# Side-chain chemistry at an antibody interface with a GFA family protein

The target was a bacterial GFA family protein, possibly a single domain of it. Its binding site combined strands and loops, placing small nonpolar surfaces beside charged side chains.

Target sequence: MADVLTGSCLCGGVRFELTEPPLSASYCHCTRCQKRTGTAASPQARIVPGSIRVTGDELVRAYEPPDGFPKAFCSACGSALWSINPDTGQIASIRMSLFDDDPGVRPSYRQFTAYAAEWEPIPDDGLPHYPERPPPQPG

The binder was an antibody Fv, with heavy (HC) and light (LC) chains each numbered sequentially.

Starting design: VH: QITLKESGPTLVKPTQTLTLTCTFSGFSLSTFLLRESWIRQPPGKALEWLASITHTGSKHYNPSLKSRLTVTKDTSKNQVVLTMTNMDPVDTATYYCARGNQYGDDYWGQGTLVTVSS VL: DIQMTQSPSSLSTSVGDRVTITCRASQDVMLVLAWYQQKPGKAPKLLIYNADVLQSGVASRFSGSGSGTDFTFTISSLQPEDVATYFCQQLSNLPFTFGQGTKLEIK

In silico complex, binder last:
Amino acid sequence: MADVLTGSCLCGGVRFELTEPPLSASYCHCTRCQKRTGTAASPQARIVPGSIRVTGDELVRAYEPPDGFPKAFCSACGSALWSINPDTGQIASIRMSLFDDDPGVRPSYRQFTAYAAEWEPIPDDGLPHYPERPPPQPG
Amino acid sequence: QITLKESGPTLVKPTQTLTLTCTFSGFSLSTFLLRESWIRQPPGKALEWLASITHTGSKHYNPSLKSRLTVTKDTSKNQVVLTMTNMDPVDTATYYCARGNQYGDDYWGQGTLVTVSS
Amino acid sequence: DIQMTQSPSSLSTSVGDRVTITCRASQDVMLVLAWYQQKPGKAPKLLIYNADVLQSGVASRFSGSGSGTDFTFTISSLQPEDVATYFCQQLSNLPFTFGQGTKLEIK
Repeated sequence: MADVLTGSCLCGGVRFELTEPPLSASYCHCTRCQKRTGTAASPQARIVPGSIRVTGDELVRAYEPPDGFPKAFCSACGSALWSINPDTGQIASIRMSLFDDDPGVRPSYRQFTAYAAEWEPIPDDGLPHYPERPPPQPG
Repeated sequence: QITLKESGPTLVKPTQTLTLTCTFSGFSLSTFLLRESWIRQPPGKALEWLASITHTGSKHYNPSLKSRLTVTKDTSKNQVVLTMTNMDPVDTATYYCARGNQYGDDYWGQGTLVTVSS
Repeated sequence: DIQMTQSPSSLSTSVGDRVTITCRASQDVMLVLAWYQQKPGKAPKLLIYNADVLQSGVASRFSGSGSGTDFTFTISSLQPEDVATYFCQQLSNLPFTFGQGTKLEIK
């Protein structure tokens, strides 16, 4: 059978299917991610554009920062969902906590570590740290 | 129940400015993730995307025409307006307004043929 | 700009036949491709989005496939009401470009 990854928000009102494996994953330590997820870092998966099918769109809302990517959440339960490309409307990255099963990818680096929460030390897990946005990754 | 209707002149002389209005009904222009677009089609030719305006008012233009295009939105009137300067006979086309999202444009107006000639 | 090239530019075939139209992008558009049907004198109608997802209310004889730069649109059994011009569109990058169209006729 096809490898289809699925996920949902806490209440199950917003659901998704991915028809392609995520491209990569990372931890984001920026203050926006800390505040929108309520965690010290947000593990996120970057997806293949066009690979996601969403049900429950009527429950999706987003905070739209003055600059940067809109941050989607479930309006019924508050679950943080994904970021949205403001130029194309495509879903850019998904909170890894939304997957029903193991997505098969692991965070491979930590970004925006200059803003990491002082109250939670970053684990010594061997991942590269980027104080700000990392340079574009090759292929 | 969702409808879109283009209005404006059907004949324009070269060098004049074209102003087209799209009036929307059955949804709010502030609806999350929706965008409104202007697309034209010269007779017998391909569709060409001109401009879009998002639910927050962000504007995007076809770079080949960007110096000539302006798109604005009036949420209270449920209208989107396209202005295109310095019209030329090659700009003769049917002009459509459309509503869509990241998947494509699922609602279109009937289109209005704009002829540019002396 | 990402150029979208359709093939063939026109096609004449019989009711009941399988119809295949291709669309090639000049750059990788991943899965972000839509197919539209445009009947004479009418606005386009969205049939397929994200390469292979059928729009609500669209007949099951229509389908799409492909990824990256090569995409295929199929009508499994041509019906008389399917006479139209078909367009692909990429929505991966601005500007959102269309293919030149494929005119489908019944002989």

The LC covered target Val48 to Arg53, the HC reached target Ala62, Glu64 and Ile84, and both met the target loop from Asp87 to Gln90. All structures and effects were computed predictions, with no experimental confirmation. Each design was built from and compared with the incumbent, the best design so far.

## The target's Thr88 and Pro49 loops

HC R35A ranked level with the start and was not retained. HC Arg35 had hydrogen-bonded to the backbone of target Thr88, whereas alanine made no lasting contact. HC His55 also lost its bond to target Glu64, but HC His60 gained one to the backbone of target Pro86, perhaps in compensation.

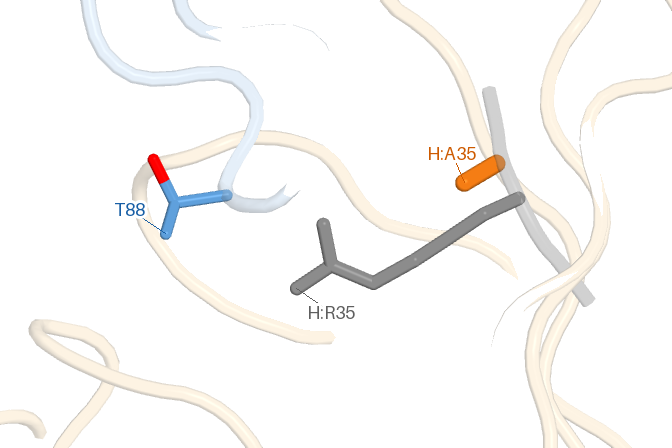
HC R35A is shown with target Thr88, with the old side chain gray, the new one orange and the target blue. In every panel, a dashed line is a polar contact in that particular model; the discussion ignores those that don't recur across predictions.

LC L31R was predicted to be very harmful. LC Leu31 had rested against target Val48, Gly50 and Ser51, with a backbone-to-backbone hydrogen bond to Pro49. With arginine, the complex could not be modelled reliably; a long, charged side chain may have suited this close approach poorly.

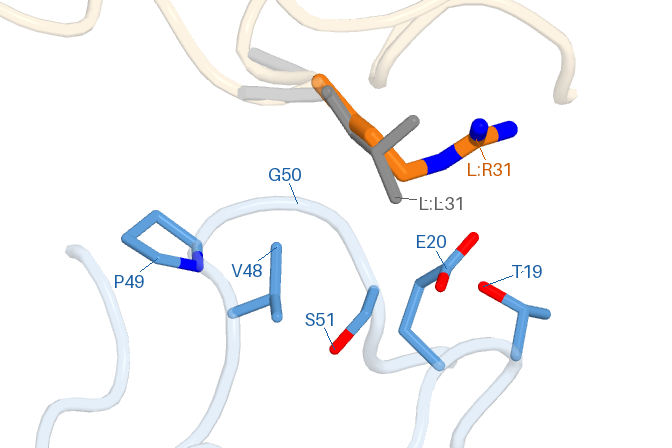
LC L31R is overlaid on the earlier pose, near target Glu20 and Val48 to Ser51.

The calculation strongly disfavored LC N50Y. Asparagine had lain against target Gly50, and the tyrosine design had no dependable placement. Because glycine lets a partner come close to the backbone, there may have been no room for a ring.

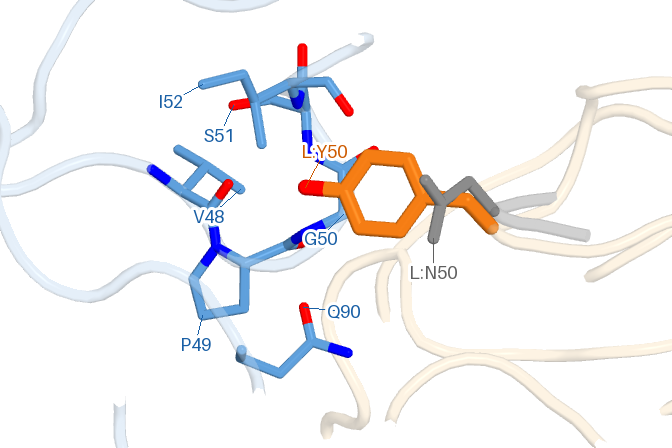
LC N50Y is overlaid on the earlier pose, near target Val48 to Ile52 and Gln90.

Together, HC R35T and HC Q102N ranked far worse. Previously, HC Arg35 had bonded to target Thr88, while HC Gln102 had touched target Gly89 and Gln90, bonding to the latter through its own backbone. The new arrangement was uncertain. The earlier tolerance of alanine at HC 35 cast suspicion on the shortened glutamine, although neither substitution was tested alone.

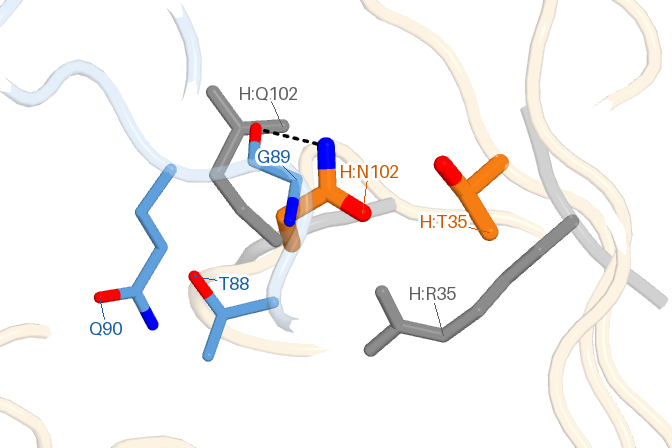
HC R35T and HC Q102N appear with target Thr88, Gly89 and Gln90.

LC M30Y ranked far better and became the incumbent. Tyrosine contacted target Val48 and Pro49, just as methionine had. Aromatic rings often stack well on proline, so a broad, rigid face probably covered the same patch better than a flexible chain.

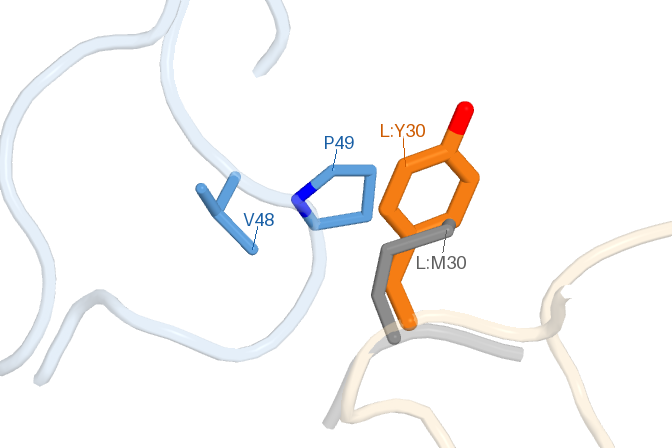
LC M30Y is shown beside target Val48 and Pro49.

## The nonpolar patches and target Asp87

HC F32M with LC L31V was computed to be highly unfavorable. In the incumbent, HC Phe32 lay against target Ala62 and Ile84, and LC Leu31 met target Pro49 to Ser51. No trustworthy pose emerged for the pair. Removing the ring, shortening the leucine, or both could have loosened the fit.

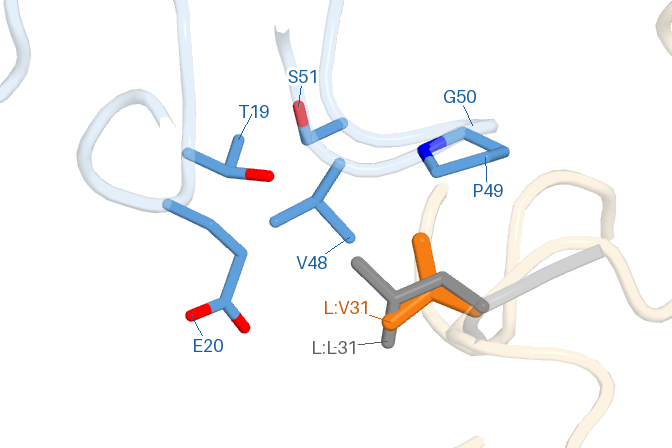
LC L31V appears with target Thr19, Glu20 and Val48 to Ser51.

The design combining LC L91G and LC L94I ranked worse. Isoleucine preserved the contact of LC Leu94 with target Asp87, while glycine, like LC Leu91, only grazed the target. Elsewhere, HC Leu33 left target Ile84, the bond to target Glu64 passed from HC His55 to HC Thr56, and HC His60 bonded to the backbone of target Pro86. Glycine's flexibility or isoleucine's branching might have shifted the Fv.

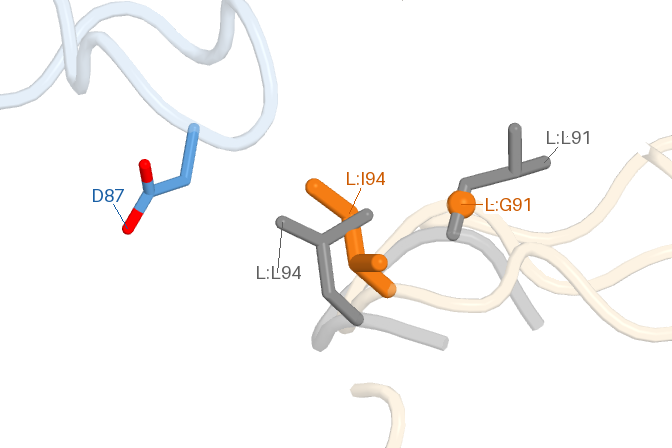
LC L91G and LC L94I are shown with target Asp87.

HC H60L was predicted to do substantial harm. Histidine had both touched and hydrogen-bonded to target Asp87, and the leucine design could not be placed with confidence. Leucine offers a carboxylate no polar partner, which plausibly explained the loss.

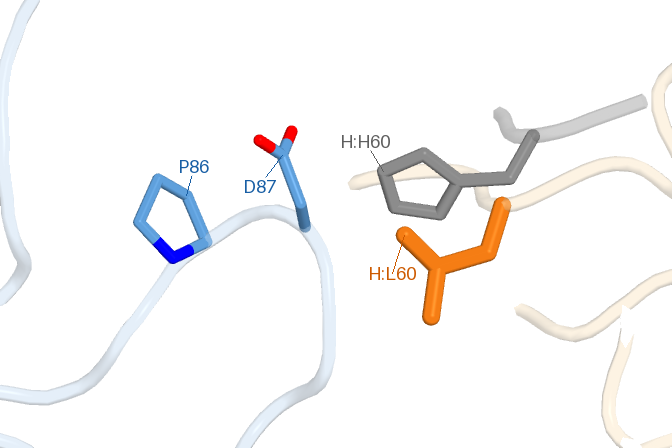
HC H60L is shown beside target Pro86 and Asp87.

## The strand carrying target Glu64

HC F32H paired with HC T56R was disfavored. Arginine formed a salt bridge with target Glu64, which threonine had scarcely reached. However, histidine traded phenylalanine's contacts with target Ala62 and Ile84 for a hydrogen bond to Arg61, and HC Leu33 moved from target Ile84 to Val60. Lost nonpolar packing may have outweighed the new polar bonds, though the two effects could not be separated.

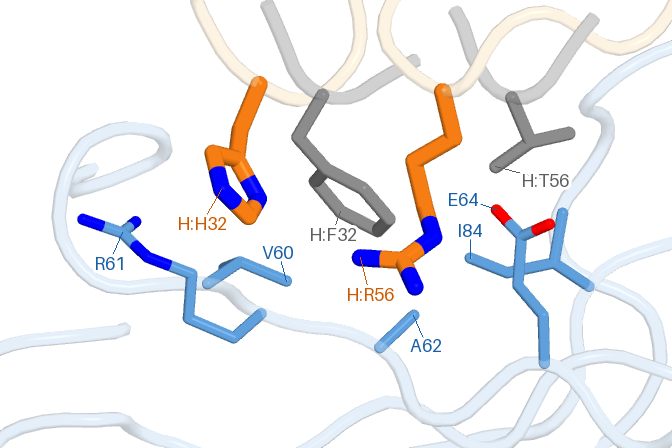
HC F32H and HC T56R appear with target Arg61, Ala62, Glu64 and Ile84.

HC T56N was computed to be favorable and was carried forward. Asparagine turned threonine's marginal contact with target Glu64 into a hydrogen bond, and HC Phe32 and His55 also settled against that glutamate. The amide apparently put a donor at a suitable distance from the carboxylate.

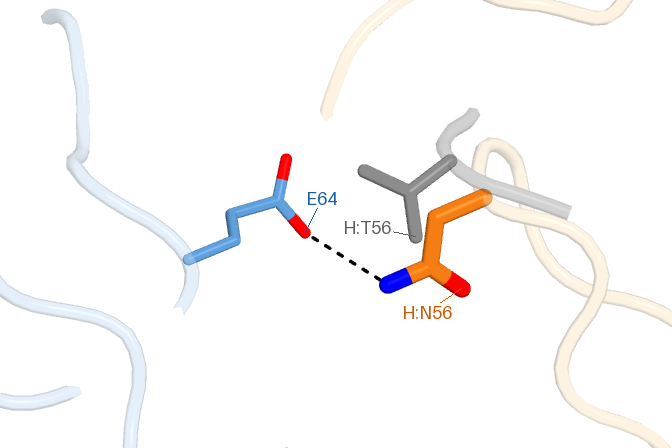
HC T56N is shown beside target Glu64.

## The light chain around target Thr88 and Pro49

LC N93E was predicted to be harmless but no improvement, so the incumbent stayed. Asparagine had made no consistent target contact, and glutamate only brushed target Thr88, suggesting a peripheral position.

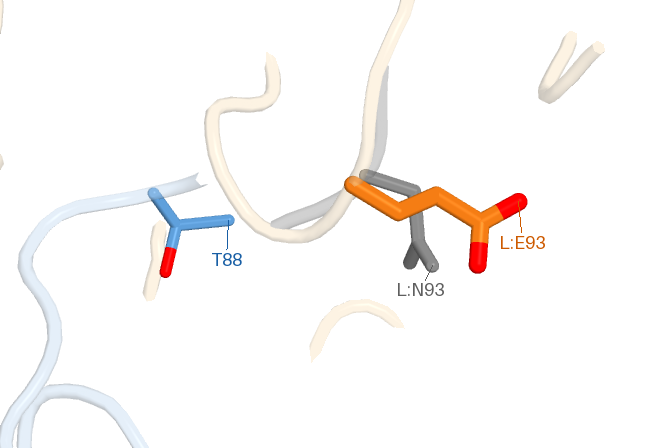
LC N93E is shown near target Thr88.

The calculation favored HC E36V with LC L91R, and both entered the incumbent. Neither residue at HC 36 held a target contact, and arginine at LC 91, like leucine, hardly reached target Thr88. Meanwhile, HC Arg35 gained a bond to the backbone of target Asp87, and HC Gln102 lost its packing against target Gln90. Both substitutions made the Fv more positive, which might have suited the acidic target residues nearby, but direct contacts did not explain the gain.

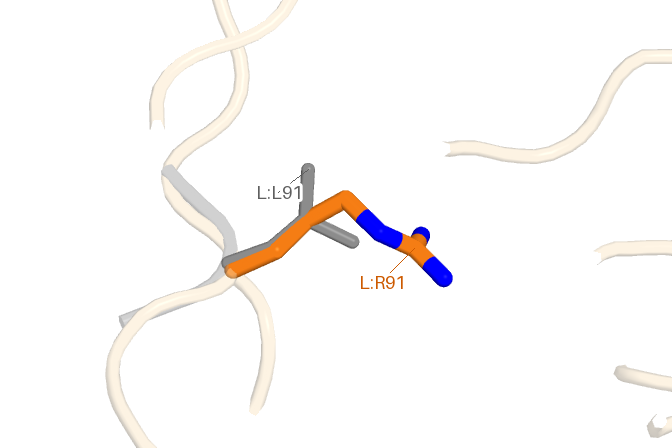
LC L91R is shown with no target residue close enough to draw.

With LC V32N, the design ranked far worse. Valine had sat against target Pro49 and Gln90, spanning two loops, whereas asparagine yielded no reliable complex. This junction probably needed a compact nonpolar group.

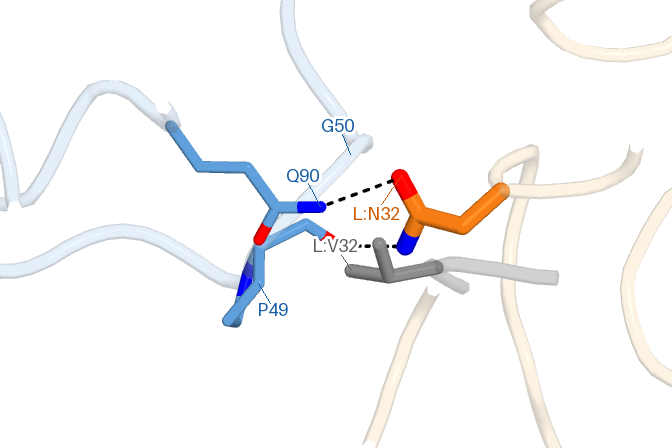
LC V32N appears with target Pro49, Gly50 and Gln90.

LC S92Y was computed to be neutral and was not kept. Serine had skimmed target Thr88, while tyrosine reached target Pro49. That proline was already covered by LC Tyr30 and Val32, perhaps leaving little for another ring to add.

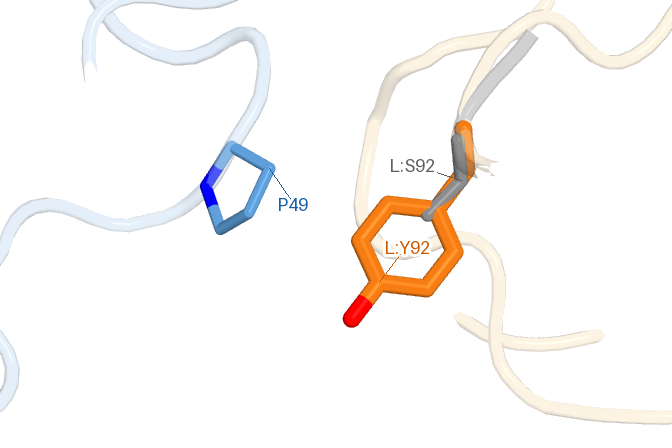
LC S92Y is shown beside target Pro49.

## The target's acidic residues and their neighbors

Combining HC N56H with HC H60L was strongly disfavored. The hydrogen bond from HC 56 to target Glu64 and the packing of HC 60 against target Asp87 both dwindled to glancing contacts. Since HC H60L had ranked far worse alone, the cost of HC N56H remained unclear.

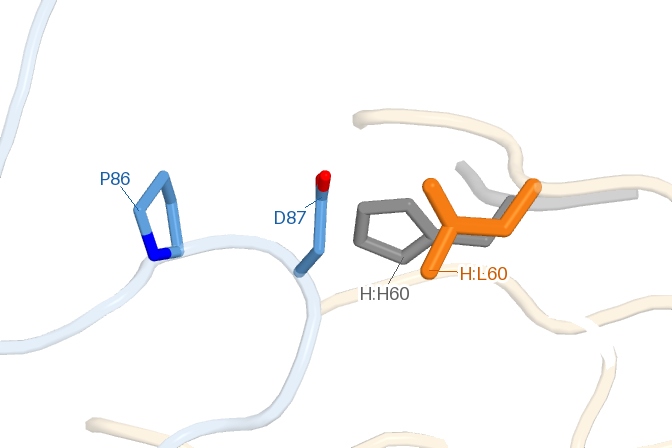
HC H60L appears with target Pro86 and Asp87.

LC L31H was predicted to be harmful. Histidine kept the backbone bond to target Pro49 and the contacts with Gly50 and Ser51, but gave up Val48 while hydrogen-bonding to target Glu20. The new bond seemingly could not replace leucine's nonpolar fit.

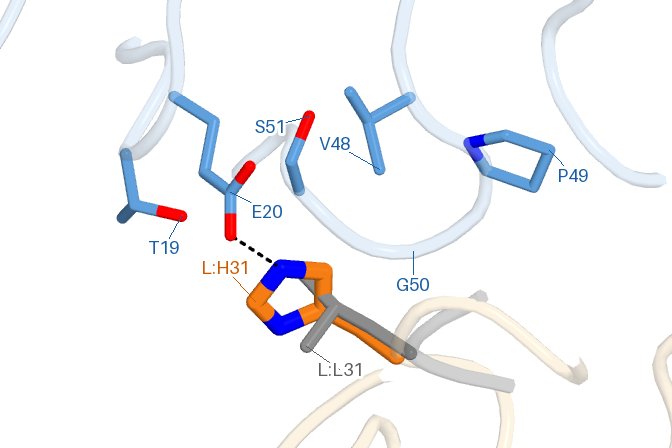
LC L31H is shown with target Glu20 and Val48 to Ser51.

LC R91H ranked worse than the incumbent. Histidine, like arginine, made only faint target contact, yet HC Arg35 lost its bond to target Asp87, HC Gln102 left target Gly89, and LC Asp52 lost its salt bridge with target Arg53. New bonds from HC Tyr103 and LC Asn50 to the target backbone apparently did not compensate. This comparison supported arginine over histidine, probably through an indirect effect on how the Fv sat.

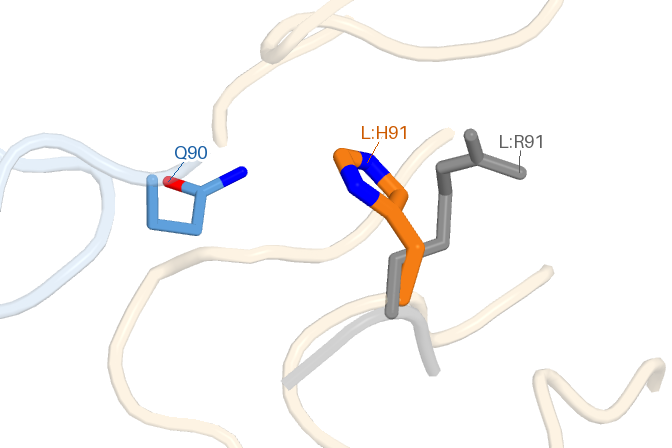
LC R91H is shown near target Gln90.

## The whole interface

The best design carried HC E36V, HC T56N, LC M30Y and LC L91R. It ranked far better than the start, and its interface was predicted with confidence.

Final design: VH: QITLKESGPTLVKPTQTLTLTCTFSGFSLSTFLLRVSWIRQPPGKALEWLASITHNGSKHYNPSLKSRLTVTKDTSKNQVVLTMTNMDPVDTATYYCARGNQYGDDYWGQGTLVTVSS VL: DIQMTQSPSSLSTSVGDRVTITCRASQDVYLVLAWYQQKPGKAPKLLIYNADVLQSGVASRFSGSGSGTDFTFTISSLQPEDVATYFCQQRSNLPFTFGQGTKLEIK

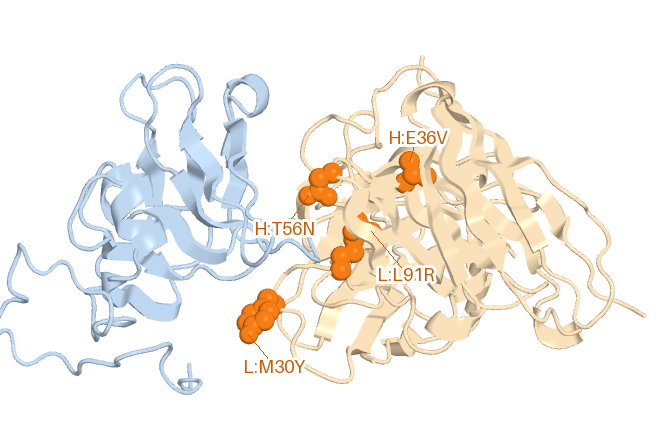
The final complex shows the target in pale blue and the binder in pale orange, with side chains that differ from the start as orange spheres.

Around target Val48 to Ser51, the predictions favored close, largely nonpolar coverage: an aromatic ring at LC 30, leucine at LC 31 and valine at LC 32, with a small asparagine at LC 50. At the acidic sites they favored hydrogen-bond donors, with HC Asn56 facing target Glu64 and HC His60 facing target Asp87. They also preferred arginine at LC 91, introduced alongside HC Val36, whose own contribution was never isolated. HC Phe32 and Gln102 appeared worth preserving, although that evidence came only from paired substitutions.

The predictions disfavored polar or charged replacements at LC 31 and 32, a bulky ring at LC 50, and leucine at HC 60. Extra contacts from LC 92 and 93 brought no computed benefit, and designs that gained polar bonds while giving up nonpolar packing on target Val48 or Ile84 ranked worse.